The target is a transposase IS200-like domain-containing protein from unclassified Methanosarcinales.

Target sequence: MEAKTTRSSVFHTNYHIVFCPMYRRKVFKDDIAEYLEQFFKKQVEKKGWMLIAIEVRPDHIHLFIEGIPPITRLSDVVKYLKGTSGLSLFRVFPKLRRQFRKGRIWSRNYYVGTAGEVSSETIKRYIERV

Starting antibody Fv, numbered sequentially along each chain: VH: QVQLVQSGSELKKPGASVRISCKASGYDFTDHNINWVRQAPGQGLEWMGWINPDTGEPTYAQAFTGRFVFSLDTSVNTAYLQINSLEAGDTAVYYCARTFEGLDSVLRYWGQGTLVTVSS VL: QSALTQPPSASGSPGQSVTISCTGTSSDIERGAYFSWYQQHPGSAPKLIIYEDSLRRSGVPDRFSGSKSGNTASLTVSGLQAEDEADYYCSSETSSKKVVFGGGTKLTVL

Backbone model:
Amino acid sequence: MEAKTTRSSVFHTNYHIVFCPMYRRKVFKDDIAEYLEQFFKKQVEKKGWMLIAIEVRPDHIHLFIEGIPPITRLSDVVKYLKGTSGLSLFRVFPKLRRQFRKGRIWSRNYYVGTAGEVSSETIKRYIERV
Amino acid sequence: QVQLVQSGSELKKPGASVRISCKASGYDFTDHNINWVRQAPGQGLEWMGWINPDTGEPTYAQAFTGRFVFSLDTSVNTAYLQINSLEAGDTAVYYCARTFEGLDSVLRYWGQGTLVTVSS
Amino acid sequence: QSALTQPPSASGSPGQSVTISCTGTSSDIERGAYFSWYQQHPGSAPKLIIYEDSLRRSGVPDRFSGSKSGNTASLTVSGLQAEDEADYYCSSETSSKKVVFGGGTKLTVL
């Protein structure tokens, strides 16, 4: 899953990234969900990337990100997003530690895929209807 | 949907008392503090304090230690502000507000406000 | 008397940007304190728009942005629209862990 570069243009791939909390616990509701949406938007913007869409479900999140440079490893993107959000979630919502006693909110696994141009707009419209 | 609905406006004479209600819905009432905020006509926002619905313990801003009493009834998910010995200077809109979870100084959800008018 | 100082008014024309400042004016505002911003239209309750210095509340347009430098928080409203005409209050936490509001800034769209 990668962008192809031609002499006259650069193809930027829209990445679909999915994180789950440890044990798929249903913790991302109300204020926590709102916080995560704004937090990830800021973290993505800090890197110069574009957050196309975000969907926070009680037991997982979807991130649709564009503008990641081709030389950037996706595992480093995921590590950054999980690491910064995990620390921030425990700071702001300390009661979450009762459900994540080993000090880790995100499971190690994640999904990363690419979305086609038409599929990206369809996915974005679906998610933004929330 | 988190919602805070306040009782209607009140017209009172100096020396009377008033009790404003704030009925909460859409969340577990005992999980979040209820704050009270005053706004006198044409003036800014003034934080009055909060009450912890889990313990029933109020915290008052210094200017509001005395005639102002926070209470609640968890059986009907309602917080109350009582103002005793009303003075003309108590004329204001009084808001209840719930904090953002985990951010005790961030007032995420607001009631519509209750106008209390004190005149002779 | 507030520990947070805002200008009493600000103005701009449609499409322009306006920045409203909020400065902690005493030791009552802890170093590293977080700031929030509230918008209030006449006759309506205040509405949270920015918290944690720069995070937007859900549903607030991207043209509202917040930042902080030292003990001064800033709210910037870009692409001004008529509906942005309102009172704006900053808020933070005192050293005794109590809430404080700035005096408010009346934003006029010319």

All structures and changes in binding here come from computation, not experiment.

The first variant mutates heavy threonine 99 to glutamate and light tyrosine 34 to arginine. The old residues only graze target Asp31 and Arg91, respectively. The result is a large predicted loss, with no reliable placement of the antibody. Each mutation may bring like charges together, though their effects cannot be separated.

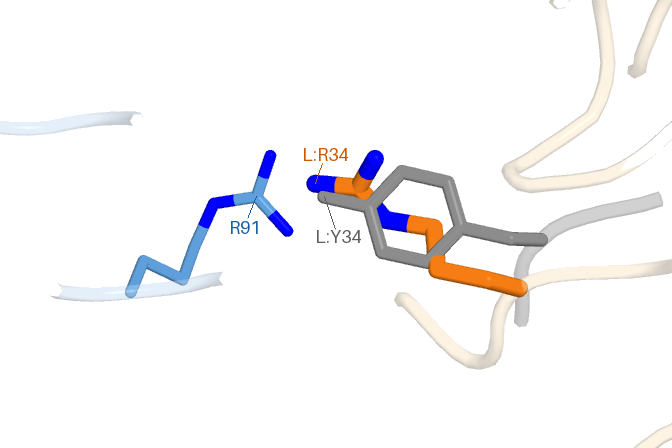
Light tyrosine 34 to arginine near target Arg91, with the old side chain gray, the new one orange and the target blue. Here and below, any dashes link polar atoms that lie close in one sampled model; some don't hold up in repeat predictions, and the text doesn't count them.

Next comes heavy glutamate 101 to leucine. The glutamate lies against target Phe93 and Asp31, making a backbone hydrogen bond to the latter despite their shared negative charge. The mutation is computed to be unfavorable. The binding mode becomes uncertain, so no contacts explain why removing that charge hurts in this background.

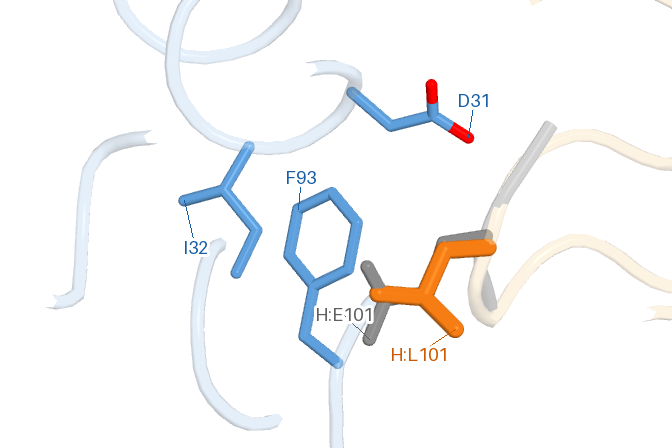
Heavy glutamate 101 to leucine, with target Asp31, Ile32 and Phe93.

Another variant combines heavy phenylalanine 100 to proline, heavy arginine 108 to tyrosine and light leucine 55 to isoleucine. The phenylalanine rests on target Asp31, Glu34, Tyr35 and Phe93, the arginine pairs with target Glu34, and the leucine covers target Tyr35, Gln38 and Lys42. By the model, this variant is far less likely to bind, and no convincing complex emerges. Proline may cost aromatic packing and distort CDR-H3, but any of the three could contribute.

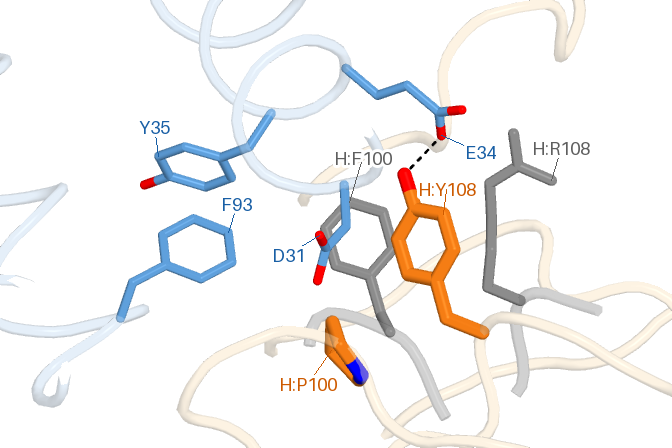
Heavy phenylalanine 100 to proline and arginine 108 to tyrosine, with target Asp31, Glu34, Tyr35 and Phe93.

Heavy arginine 108 to alanine, again made on the starting design, replaces a side chain salt-bridged to target Glu34. It is predicted to be beneficial and gives the new working design. The alanine makes no lasting contact, but light Arg57 now lies against target Glu34, and light Arg56 no longer sits close to the similarly charged target Lys41. Perhaps the smaller residue lets CDR-L2 settle more comfortably.

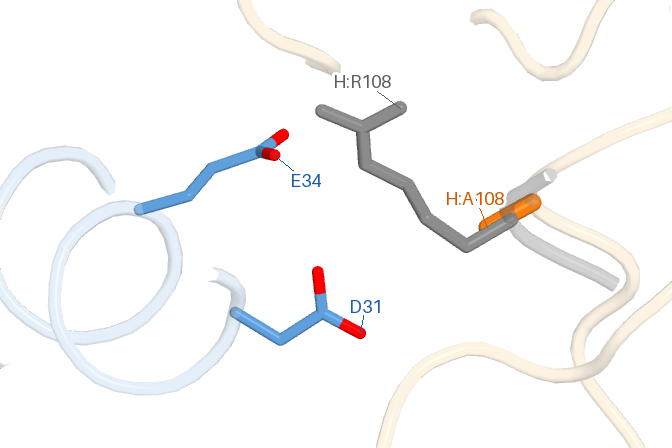
Heavy arginine 108 to alanine, with target Asp31 and Glu34.

Heavy glutamate 101 to lysine reverses the charge of a residue touching target Asp31, Ile32 and Phe93. It is predicted to be very harmful, and the model cannot dock the variant with confidence. Lysine might be expected to suit a neighboring aspartate, so charge pairing alone apparently does not govern this partly hydrophobic site.

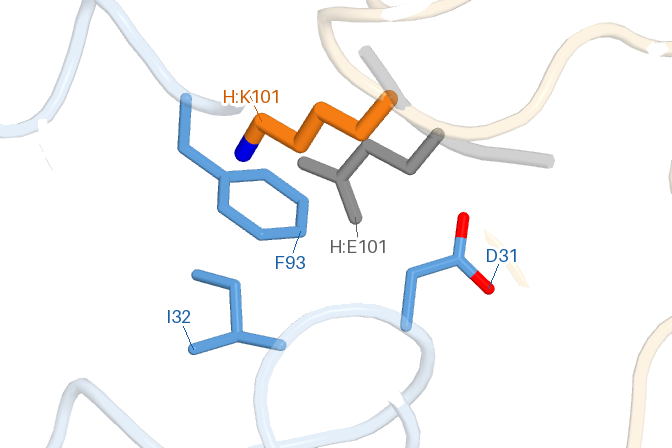
Heavy glutamate 101 to lysine, with target Asp31, Ile32 and Phe93.

Light glutamate 30 to glycine alters a CDR-L1 residue with no persistent target contact. The mutation is predicted to be neutral and is not kept. Glycine makes no such contact either, which probably explains the indifference.

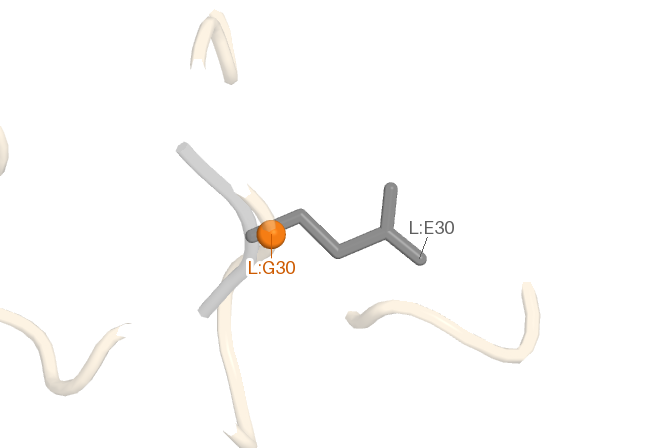
Light glutamate 30 to glycine, with no target residue near enough to show.

In CDR-L2, light leucine 55 to tryptophan is paired with light arginine 57 to tyrosine. The leucine sits on target Tyr35, Gln38 and Lys42, while the arginine forms a salt bridge with target Glu34. The pair is computed to be strongly unfavorable, leaving no dependable pose. Tryptophan may be too bulky against this helix, and tyrosine cannot supply the positive charge.

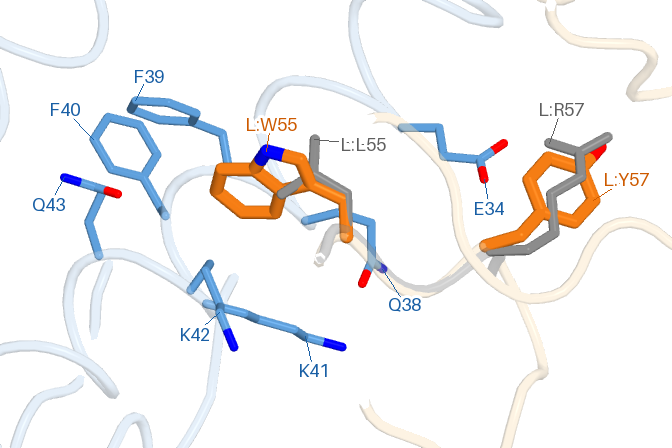
Light leucine 55 to tryptophan and arginine 57 to tyrosine, laid onto the working design's pose, near target Glu34, Gln38, Lys41 and Lys42.

The next variant joins heavy glutamate 101 to leucine with light arginine 57 to lysine. The glutamate contacts target Asp31, Ile32 and Phe93, and the arginine pairs with target Glu34. This is a predicted gain, and both mutations enter the working design. Heavy Leu101 keeps the packing and backbone hydrogen bond while also reaching target Tyr35 and Val92, and light Lys57 preserves the salt bridge. Heavy His32 now meets target Phe93, and target Lys95 gains a backbone hydrogen bond with heavy Thr30 and a salt bridge with heavy Asp54. Leucine plausibly suits this hydrophobic patch, but it was unfavorable alone, so any benefit seems to depend on heavy Ala108, light Lys57 or both.

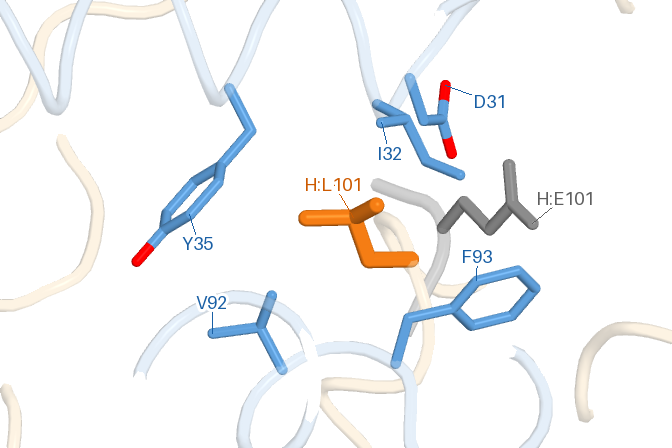
Heavy glutamate 101 to leucine, with target Asp31, Ile32, Tyr35, Val92 and Phe93.

Light tyrosine 34 to asparagine and light leucine 55 to valine follow. Here the tyrosine leans on target Arg91, and the leucine on target Tyr35 and Lys42. A large predicted loss results. The asparagine has no stable contact and the valine only brushes target Gln38, suggesting that both are too short to maintain the packing.

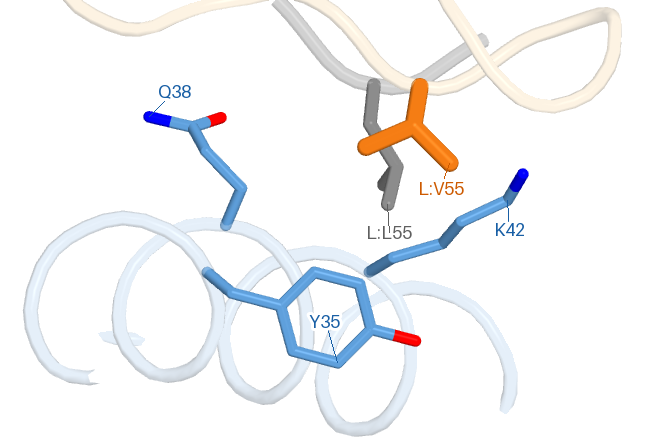
Light leucine 55 to valine, with target Tyr35, Gln38 and Lys42.

Heavy histidine 32 to phenylalanine comes with two reversions, heavy leucine 101 to glutamate and light lysine 57 to arginine. The outgoing residues touch the target at Phe93, the hydrophobic patch and Glu34, respectively. The combination is predicted to be deleterious. The arginine retains the salt bridge, but the phenylalanine disengages and the glutamate misses target Tyr35 and Val92. Heavy Thr30 and Asp54 also release target Lys95, and the aspartate loses target Arg98. Reduced coverage around the patch is the likely cause.

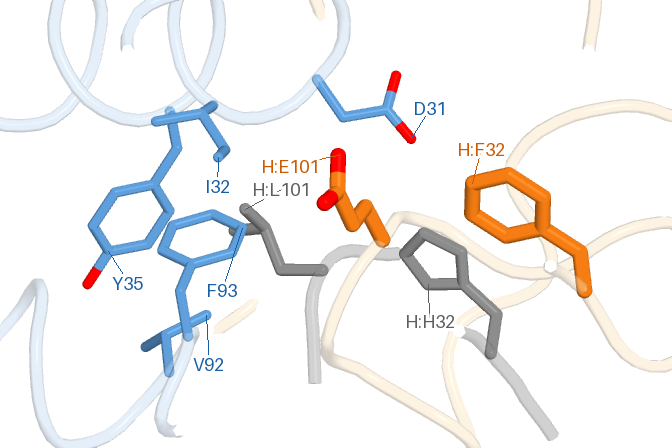
Heavy leucine 101 to glutamate and histidine 32 to phenylalanine, with target Asp31, Ile32, Tyr35, Val92 and Phe93.

Another variant carries heavy proline 53 to alanine, heavy aspartate 104 to lysine and light arginine 31 to alanine, all at positions without sustained target contact. It is more likely to bind, by the model, and becomes the working design. The new residues also stay off the target, so contacts do not explain the gain; an effect on loop shape or charge distribution is possible.

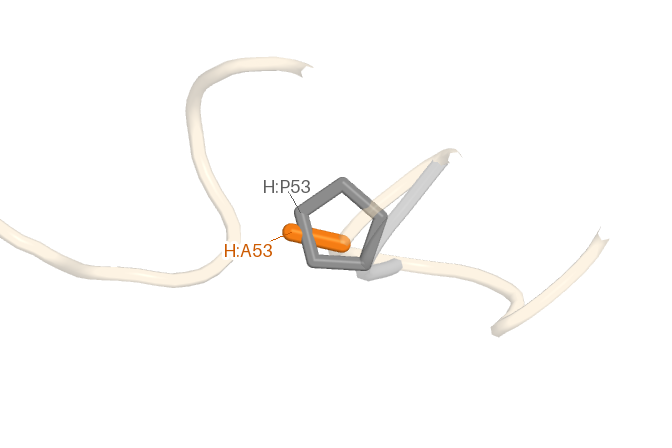
Heavy proline 53 to alanine, with no target residue close enough to draw.

Heavy aspartate 31 to leucine is then combined with heavy phenylalanine 100 to leucine and light tyrosine 34 to valine. The aspartate skims target Phe93 and Lys95, the phenylalanine spans target Asp31, Glu34 and Tyr35, and the tyrosine grazes target Arg91. Together they are predicted to be harmful. Heavy Leu31 gains packing against target Phe93 as heavy His32 loses it, and heavy Leu100 reaches only target Asp31, on which heavy Tyr109 no longer rests. Light Val34 falls out of contact. The lost packing probably outweighs the new.

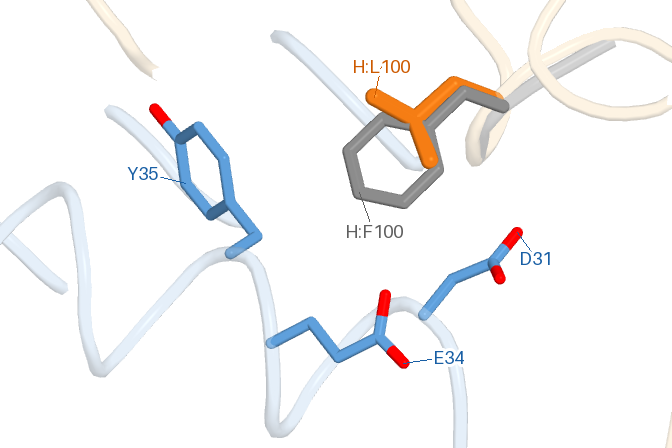
Heavy phenylalanine 100 to leucine, with target Asp31, Glu34 and Tyr35.

Light leucine 55 to glutamate and light lysine 57 to arginine replace the residue covering target Tyr35, Gln38 and Lys42 and the partner of target Glu34. The variant is computed to be highly unfavorable and has no trustworthy pose. Arginine made the same salt bridge earlier, so suspicion falls on glutamate, a poor substitute for hydrophobic packing even with a lysine nearby.

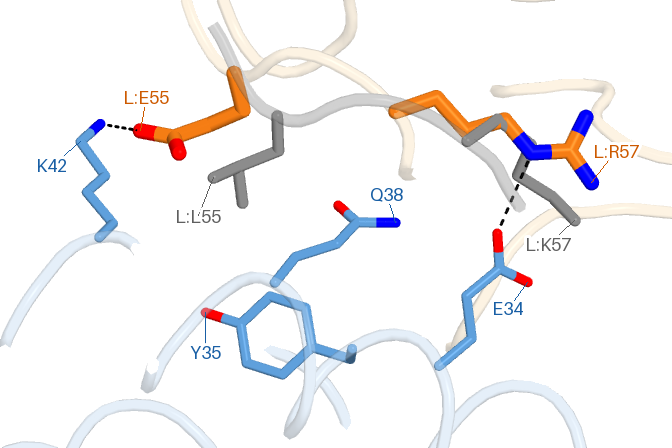
Light leucine 55 to glutamate and lysine 57 to arginine, with target Glu34, Tyr35, Gln38 and Lys42.

Heavy aspartate 31 to tryptophan accompanies heavy leucine 101 to proline and light tyrosine 34 to glutamine. The aspartate lightly touches target Phe93 and Lys95, the leucine covers the hydrophobic patch and hydrogen-bonds to target Asp31, and the tyrosine brushes target Arg91. The predicted loss is large. The tryptophan rests on target Lys95, the glutamine still grazes target Arg91, and the proline keeps only target Phe93. Heavy Phe100 trades target Glu34 and Tyr35 for Phe93, which heavy His32 leaves, while light Glu52 gains a hydrogen bond to target Tyr35. Proline has no amide hydrogen to donate and may reshape CDR-H3, although its effect is not isolated.

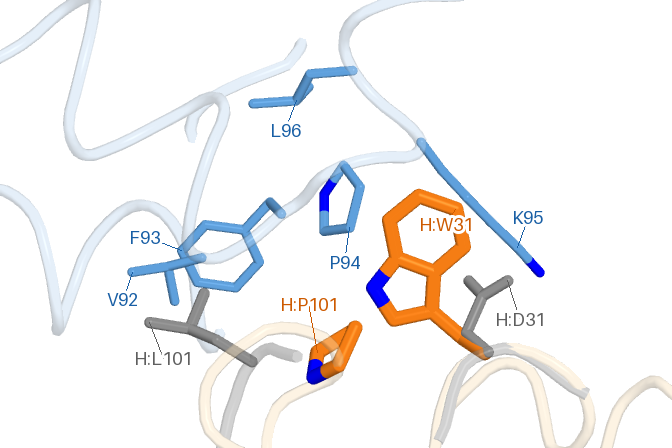
Heavy leucine 101 to proline and aspartate 31 to tryptophan, with the old binder laid onto the new pose, near target Val92, Phe93 and Lys95.

The best design therefore carries heavy Ala53, Leu101, Lys104 and Ala108 with light Ala31 and Lys57. By the model, it is far more likely to bind than the start, and its interface is confidently predicted.

Final sequence: VH: QVQLVQSGSELKKPGASVRISCKASGYDFTDHNINWVRQAPGQGLEWMGWINADTGEPTYAQAFTGRFVFSLDTSVNTAYLQINSLEAGDTAVYYCARTFLGLKSVLAYWGQGTLVTVSS VL: QSALTQPPSASGSPGQSVTISCTGTSSDIEAGAYFSWYQQHPGSAPKLIIYEDSLRKSGVPDRFSGSKSGNTASLTVSGLQAEDEADYYCSSETSSKKVVFGGGTKLTVL

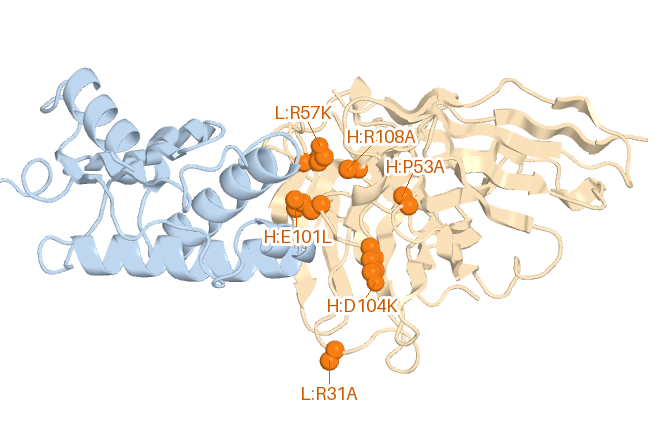
The whole final complex, with the target pale blue, the antibody pale orange and side chains that differ from the start as orange spheres.

Against this target, the predictions favor hydrophobic packing bordered by complementary charges. They prefer an aromatic ring at heavy 100 over target Glu34 and Tyr35, and leucine at light 55 against target Tyr35, Gln38 and Lys42. Leucine at heavy 101 covers target Ile32, Tyr35, Val92 and Phe93 while its backbone bonds to target Asp31, but it is favored only in designs that also have heavy Ala108 and light Lys57. Around this core, positive heavy Arg98 and light Lys57 meet target Asp31 and Glu34, while acidic light Glu52 meets target Arg91 and heavy Asp54 meets target Lys95 and Arg98. The predictions argue against lysine at heavy 101 and, on evidence from combined mutations only, against proline at heavy 100 or 101 and against replacing heavy Phe100, light Leu55 or light Tyr34.